Scientist: This site on pyroglutamyl-peptidase I from Protostomia is mostly loops, where oily side chains lie among charged groups and exposed backbone. How can a helical minibinder cover the oily parts while satisfying the polar ones?

The target sequence is: MGSNEEFPVCEETVIVTGFGPFGVHKINSSMEAVKLLRSLDVERELGIQLVTKEIPVEYDYVKNEIPIMWQLYKPKLVVHVGVSGMAQELTLETQAFNRGYGSLDNTGNLPEGGVCVEGCPDYLESSIDMRTICQNVNSSTCGVVSCVSTDPGRYLCDYIFYSSLHVDKTRTAFVHVPVLNKPYSAIQLAQGLKLVIAEMLEQVRKHDRKQNPA

The 67-residue starting binder is: DYTKEEIREDFLNILRKYFEKIRDATEDDLEREFNIWSRYYAAYFNDEEMEEIREEARRIREEIQRR

Co-folded model of the target and the binder:
Amino acid sequence: MGSNEEFPVCEETVIVTGFGPFGVHKINSSMEAVKLLRSLDVERELGIQLVTKEIPVEYDYVKNEIPIMWQLYKPKLVVHVGVSGMAQELTLETQAFNRGYGSLDNTGNLPEGGVCVEGCPDYLESSIDMRTICQNVNSSTCGVVSCVSTDPGRYLCDYIFYSSLHVDKTRTAFVHVPVLNKPYSAIQLAQGLKLVIAEMLEQVRKHDRKQNPA
Amino acid sequence: DYTKEEIREDFLNILRKYFEKIRDATEDDLEREFNIWSRYYAAYFNDEEMEEIREEARRIREEIQRR
Repeated sequence: MGSNEEFPVCEETVIVTGFGPFGVHKINSSMEAVKLLRSLDVERELGIQLVTKEIPVEYDYVKNEIPIMWQLYKPKLVVHVGVSGMAQELTLETQAFNRGYGSLDNTGNLPEGGVCVEGCPDYLESSIDMRTICQNVNSSTCGVVSCVSTDPGRYLCDYIFYSSLHVDKTRTAFVHVPVLNKPYSAIQLAQGLKLVIAEMLEQVRKHDRKQNPA
Repeated sequence: DYTKEEIREDFLNILRKYFEKIRDATEDDLEREFNIWSRYYAAYFNDEEMEEIREEARRIREEIQRR
């Protein structure tokens, strides 16, 4: 029976982002699912502070704001979520690419030189074991199916994933989701994301305990 | 709700804006740009319809480059 006045100063912040509208995605399934996470009691069940953000489909915004986000919140886990018209399952991306960015963003702009971070490796991999998470999601009763991918697609989803991997690959992930109702509703996607986030967070907590043994 | 024709025109308009800005876009640039954007429109079109959109994108590129 702990104190009823206990307000854990939550040292563990989890940031989950979705994208705003672009092209045919006037209502972006990624942000619709992210909006629902708080209603699924994620903060209490996982013992975290949940920060959700909608990211405009703009290279300059990502370049300028993502590093600030990392410095401001010092997050335990960052999960970026984006829509894919090809996805029929939650798609756990394993890596992101530094170059090949030739598609115009919502403001008609390109990143300089087609590069995310000048002078950095051609690709970065998340240290989070996506294959294990995929197996756990698919054997669960959460109601959605997942798969693993190595190619985020050389647009803003790839760009933001690289941007955060560059900051800290031990606690960065990207999940592509299908368009709404093809096949999953927003709440079904959010239920799947909740399980994915829980699995990722456990891996990060385990990793951090190994780095700081008593 | 958008009709299939409205979605097709949305896809083509994205590509048109690209060619208007990148006036010296090559055939390889077109293929790369088309393949990137087809990921976002794949839920709405079968393979035959996607190929028809690709051919229209080629015509749009040629038309813009002749200006």

Colleague: We can compare each mutant with the working design, the best one so far. Every structure and effect here comes from prediction rather than measurement.

Scientist: Y18, in the binder's first helix, rests against the target's L104. Suppose I say Y18W would impair recognition. True?

Colleague: Not true; predicted recognition improves, and Y18W joins the working design. Tryptophan keeps the L104 contact and adds a hydrogen bond to the target's G102 backbone. Its ring probably helps by offering both an oily face and a donor.

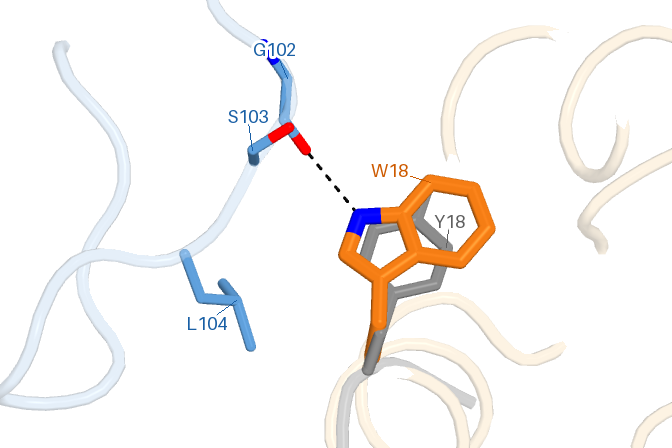
Y18W beside target G102, S103 and L104, with the old side chain gray, the new one orange and target residues blue. Throughout, dashed lines are the polar contacts of just the one model drawn; only those that persist from model to model count as bonds in the text.

Scientist: A43, in the binder's second helix, touches target G85, and its backbone hydrogen-bonds to G85 and K182. Does A43D cost us anything?

Colleague: Yes, a great deal of predicted binding, so alanine stays. Aspartate forms a salt bridge with K182 but loses the original contacts. The charge pair apparently cannot replace a close backbone fit.

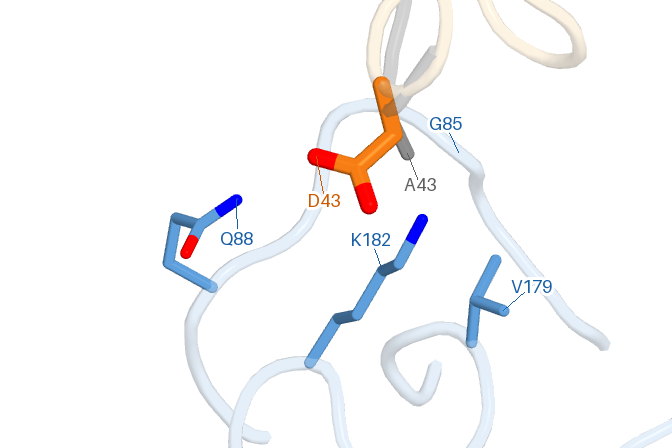
A43D near target G85, V179 and K182.

Scientist: In the same helix, I36 grazes target S103, G153 and R154, while W37 lies against F22 and Y155. What happens with I36T and W37R together?

Colleague: Predicted binding improves, and both carry forward. T36 remains peripheral, while R37 hydrogen-bonds to target Y155 and the L104 backbone. Other contacts shift: binder R39 gains a salt bridge with target D151, for example, and binder Y41 and A43 each lose a hydrogen bond. The new polar contacts may explain the gain, but neither mutation can be credited alone.

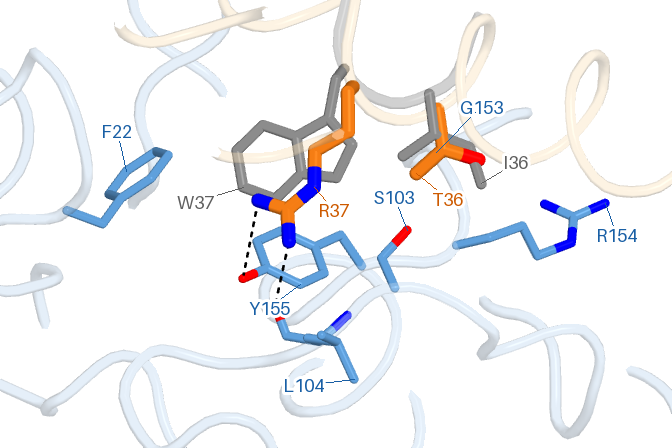
I36T and W37R among target F22, S103, L104, R154 and Y155.

Scientist: Binder E33 touches and hydrogen-bonds to target S103. Binder Y40 meets F22 and Y155, and its backbone bonds to H25. Is it true that E33Q with Y40V would impair recognition?

Colleague: True, severely, in the prediction, so both are dropped. The mutant has no reliable placement on the target, leaving no contacts to interpret. Either mutation, or both, could be responsible.

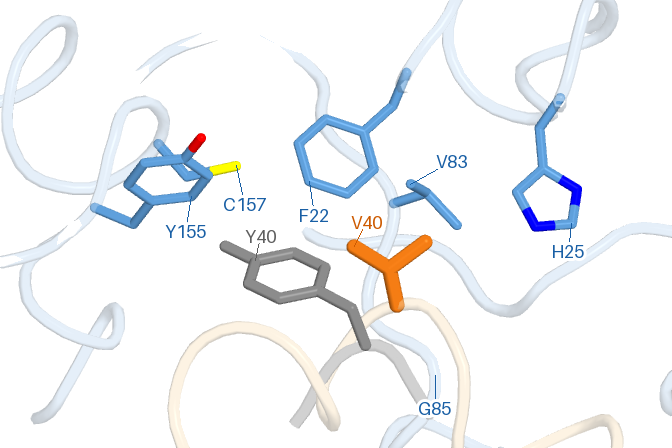
Y40V near target F22, H25 and Y155.

Scientist: Y2, in a binder loop, leans on target V24 and K26. Does Y2F cost any binding?

Colleague: No, modelled binding holds, and without a gain we keep Y2. Phenylalanine touches the same residues, suggesting that the hydroxyl contributes little.

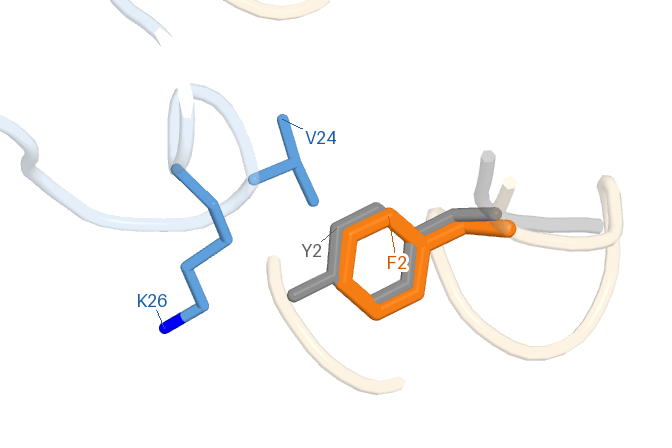
Y2F beside target V24 and K26.

Scientist: Y44, in the binder's second helix, now lies against target K182. What happens if we go with Y44V?

Colleague: Predicted binding gets weaker, so Y44 stays. Valine makes no lasting contact, probably because it is too short to reach the lysine.

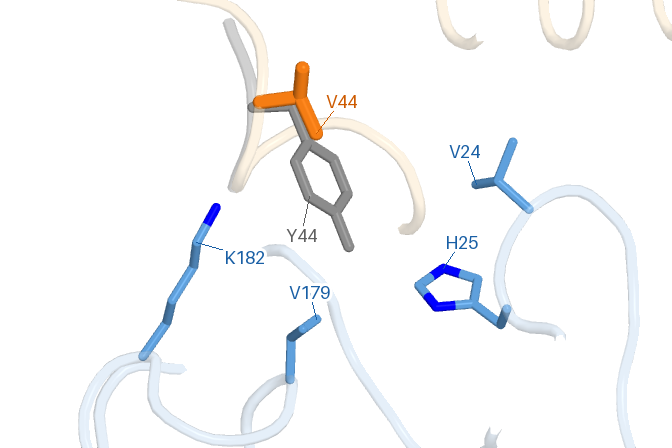
Y44V near target H25, V179 and K182.

Scientist: Back to binder E33 and its hydrogen bond to target S103. E33L alone would impair recognition: true?

Colleague: True, the predicted loss is large, and E33 stays. No trustworthy bound arrangement emerges. Leucine's side chain cannot hydrogen-bond, so losing that link is a plausible cause, though this doesn't tell us whether E33Q caused the earlier loss.

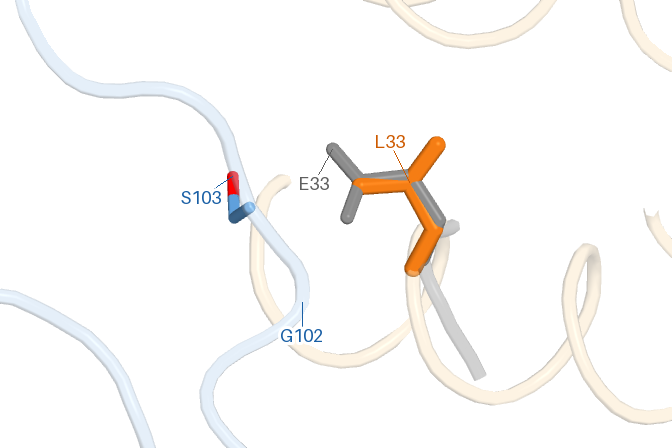
E33L beside target G102 and S103.

Scientist: Binder R37 hydrogen-bonds to target Y155 and the L104 backbone. Does R37M cost us anything?

Colleague: No, it gains predicted binding and enters the working design. Methionine trades those bonds for packing against F22 and Y155, and binder I14 now reaches F22 too. A flexible, nonpolar chain seems to suit these rings better than a charged one. The original tryptophan also touched both, so the shape of the fit may matter.

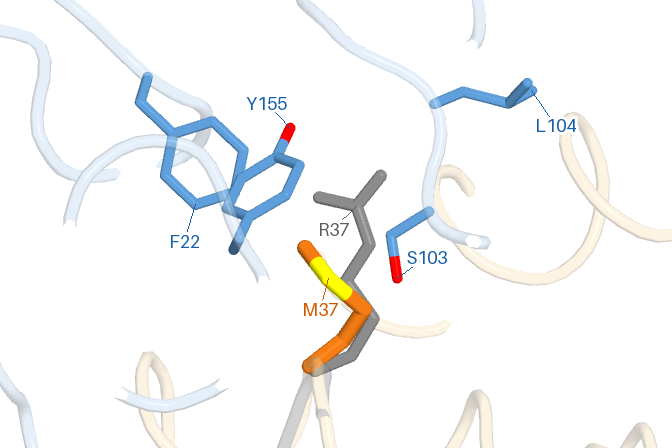
R37M among target F22, L104 and Y155.

Scientist: Binder W18 still touches target L104 and bonds to the G102 backbone. What happens if we revert with W18Y?

Colleague: Nothing really; computed binding is roughly unchanged, and W18 stays. Tyrosine only brushes G102 and L104. Tryptophan's earlier advantage may depend on its surroundings, but the contacts don't explain why it fades.

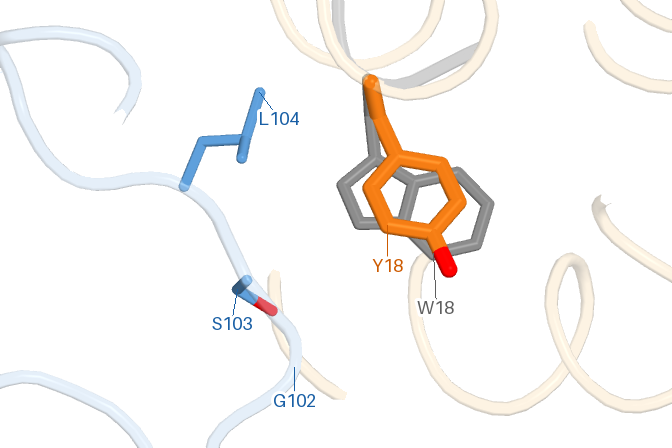
W18Y beside target G102, S103 and L104.

Scientist: I7, in the binder's first helix, touches target V24, and binder Y40 still meets F22, Y155 and H25. Would I7W with Y40L impair recognition?

Colleague: No, predicted recognition stays steady, and the pair isn't adopted. W7 touches H25, while L40 keeps F22 and Y155 but loses the backbone bond to H25. Leucine may supply enough oily surface at 40, although W7, or a new bond from binder Y2 to the V24 backbone, could be masking a loss.

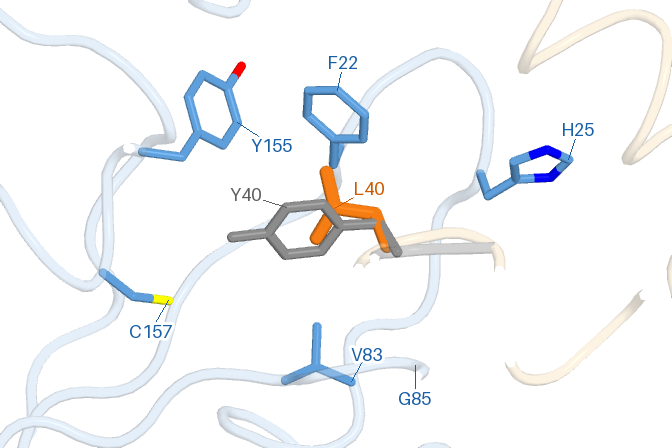
Y40L near target F22, H25 and Y155.

Scientist: Binder I14, in the first helix, contacts target F22, and Y41, in the second, contacts V24. Do I14Y and Y41P together cost binding?

Colleague: No cost is predicted, but no gain, so neither is kept. Y14 lies against target L104 and hydrogen-bonds to its backbone. P41 has no stable contact, binder M37 leaves F22, and binder R39 leaves D151 and G153. Gains and losses may cancel, even though proline usually strains a helix.

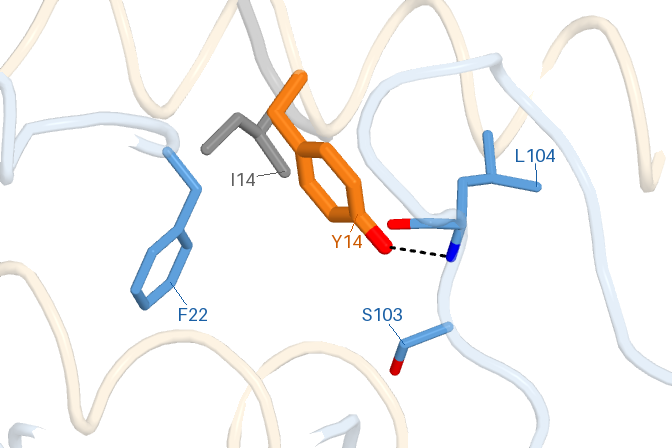
I14Y near target F22, S103 and L104.

Scientist: Take binder Y44 again, resting on target K182. What happens with Y44K?

Colleague: Modelled binding gets much weaker, so we keep tyrosine. The new lysine puts a positive charge near K182, while binder I7 loses V24 and binder A43 loses G85. Repulsion probably unsettles the wider interface, which would explain why this is worse than valine.

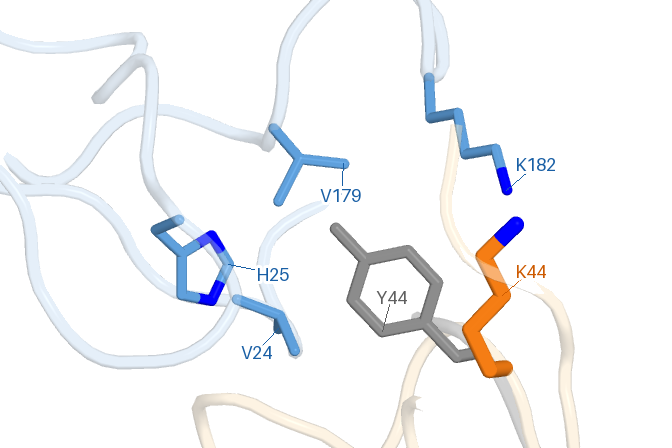
Y44K near target V24, V179 and K182.

Scientist: Binder W18 has its contacts with target G102 and L104. Suppose I claim W18N would impair recognition. True?

Colleague: True, predicted recognition suffers, and W18 remains. Asparagine touches L104 and bonds to its backbone instead of G102's, and binder I22 picks up target L110. Since tyrosine is tolerated here, a broad aromatic side chain may matter more than simply having a hydrogen bond.

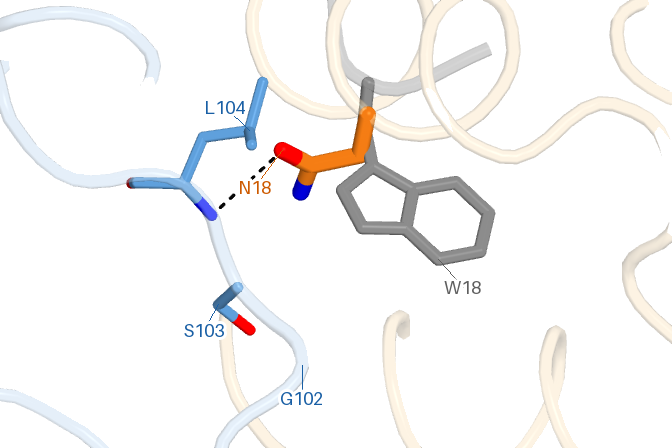
W18N beside target G102, S103 and L104.

Scientist: Binder I7 sits against target V24. Does trimming it with I7V cost anything?

Colleague: No, binding is expected to hold, and the working design is unchanged. Valine still reaches V24, so the extra carbon appears dispensable.

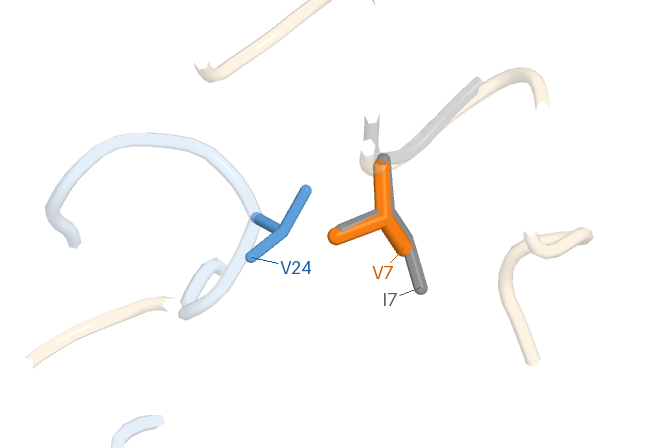
I7V beside target V24.

Scientist: What happens if Y44M replaces the binder's ring against target K182 with a flexible chain?

Colleague: Predicted binding weakens, and Y44 stays. Methionine only skims target H25, V179 and K182. Together with valine, this suggests that oiliness isn't enough, and that a flat ring fits better along the lysine.

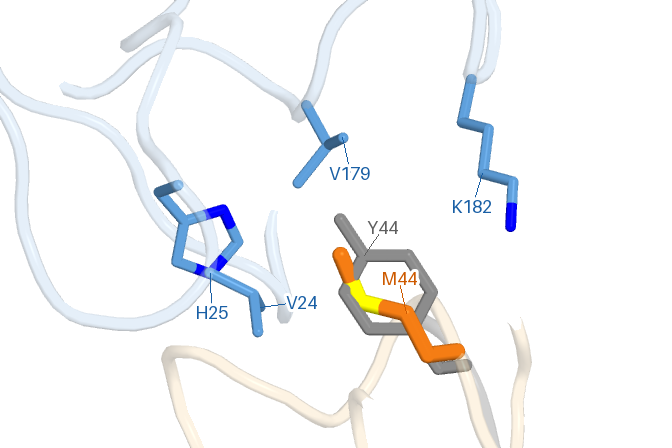
Y44M near target H25, V179 and K182.

Scientist: Binder A43 now nestles against target G85 and V179, with a backbone hydrogen bond to G85. A43Q would impair recognition: true?

Colleague: True, as modelled, so alanine is retained. Glutamine touches both residues but loses the backbone bond, while binder A42 leaves target M86 and binder Y44 leaves K182. As with aspartate, a larger side chain probably stops the helix from coming close.

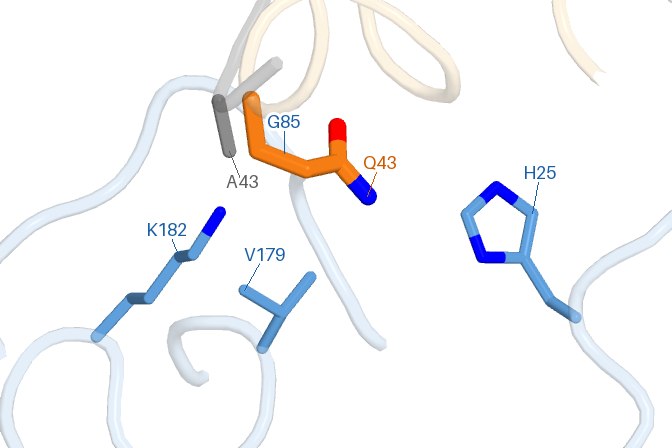
A43Q among target G85, V179 and K182.

Scientist: Which design comes out best overall?

Colleague: The one carrying Y18W, I36T and W37M, the last reached by way of arginine. It is predicted to bind far better than the start, with a confidently modelled interface.

Its sequence is: DYTKEEIREDFLNILRKWFEKIRDATEDDLEREFNTMSRYYAAYFNDEEMEEIREEARRIREEIQRR

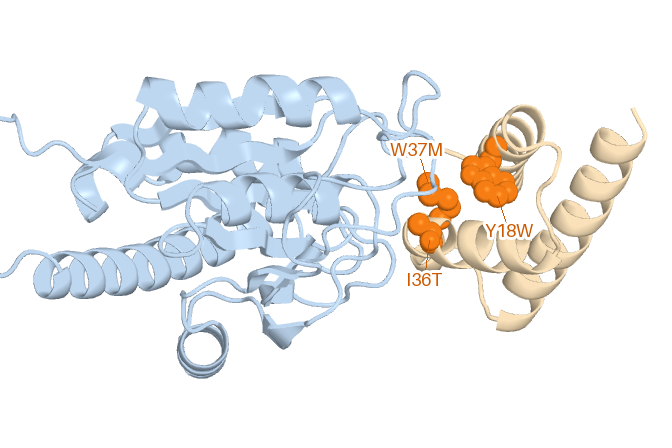
The whole final complex, with the target pale blue, the binder pale orange and side chains that differ from the start as orange spheres.

Scientist: So what does this target want from a binder?

Colleague: The predictions favor nonpolar cover over target F22 and Y155, supplied by binder M37 and Y40, with I14 helping at F22. Nearby, they favor an aromatic residue at binder position 18, beside target L104, and glutamate at 33 to bond with target S103.

Along target G85 and M86, they favor a close approach, with backbone hydrogen bonds from binder R39 and A43. That calls for a small side chain at 43, followed by tyrosine at 44 against target K182. Binder positions 2 and 7, around target V24, tolerate conservative nonpolar swaps.

The predictions argue against asparagine at 18, leucine at 33, E33Q combined with Y40V, larger polar residues at 43, and giving up the ring at 44, especially for a positive charge.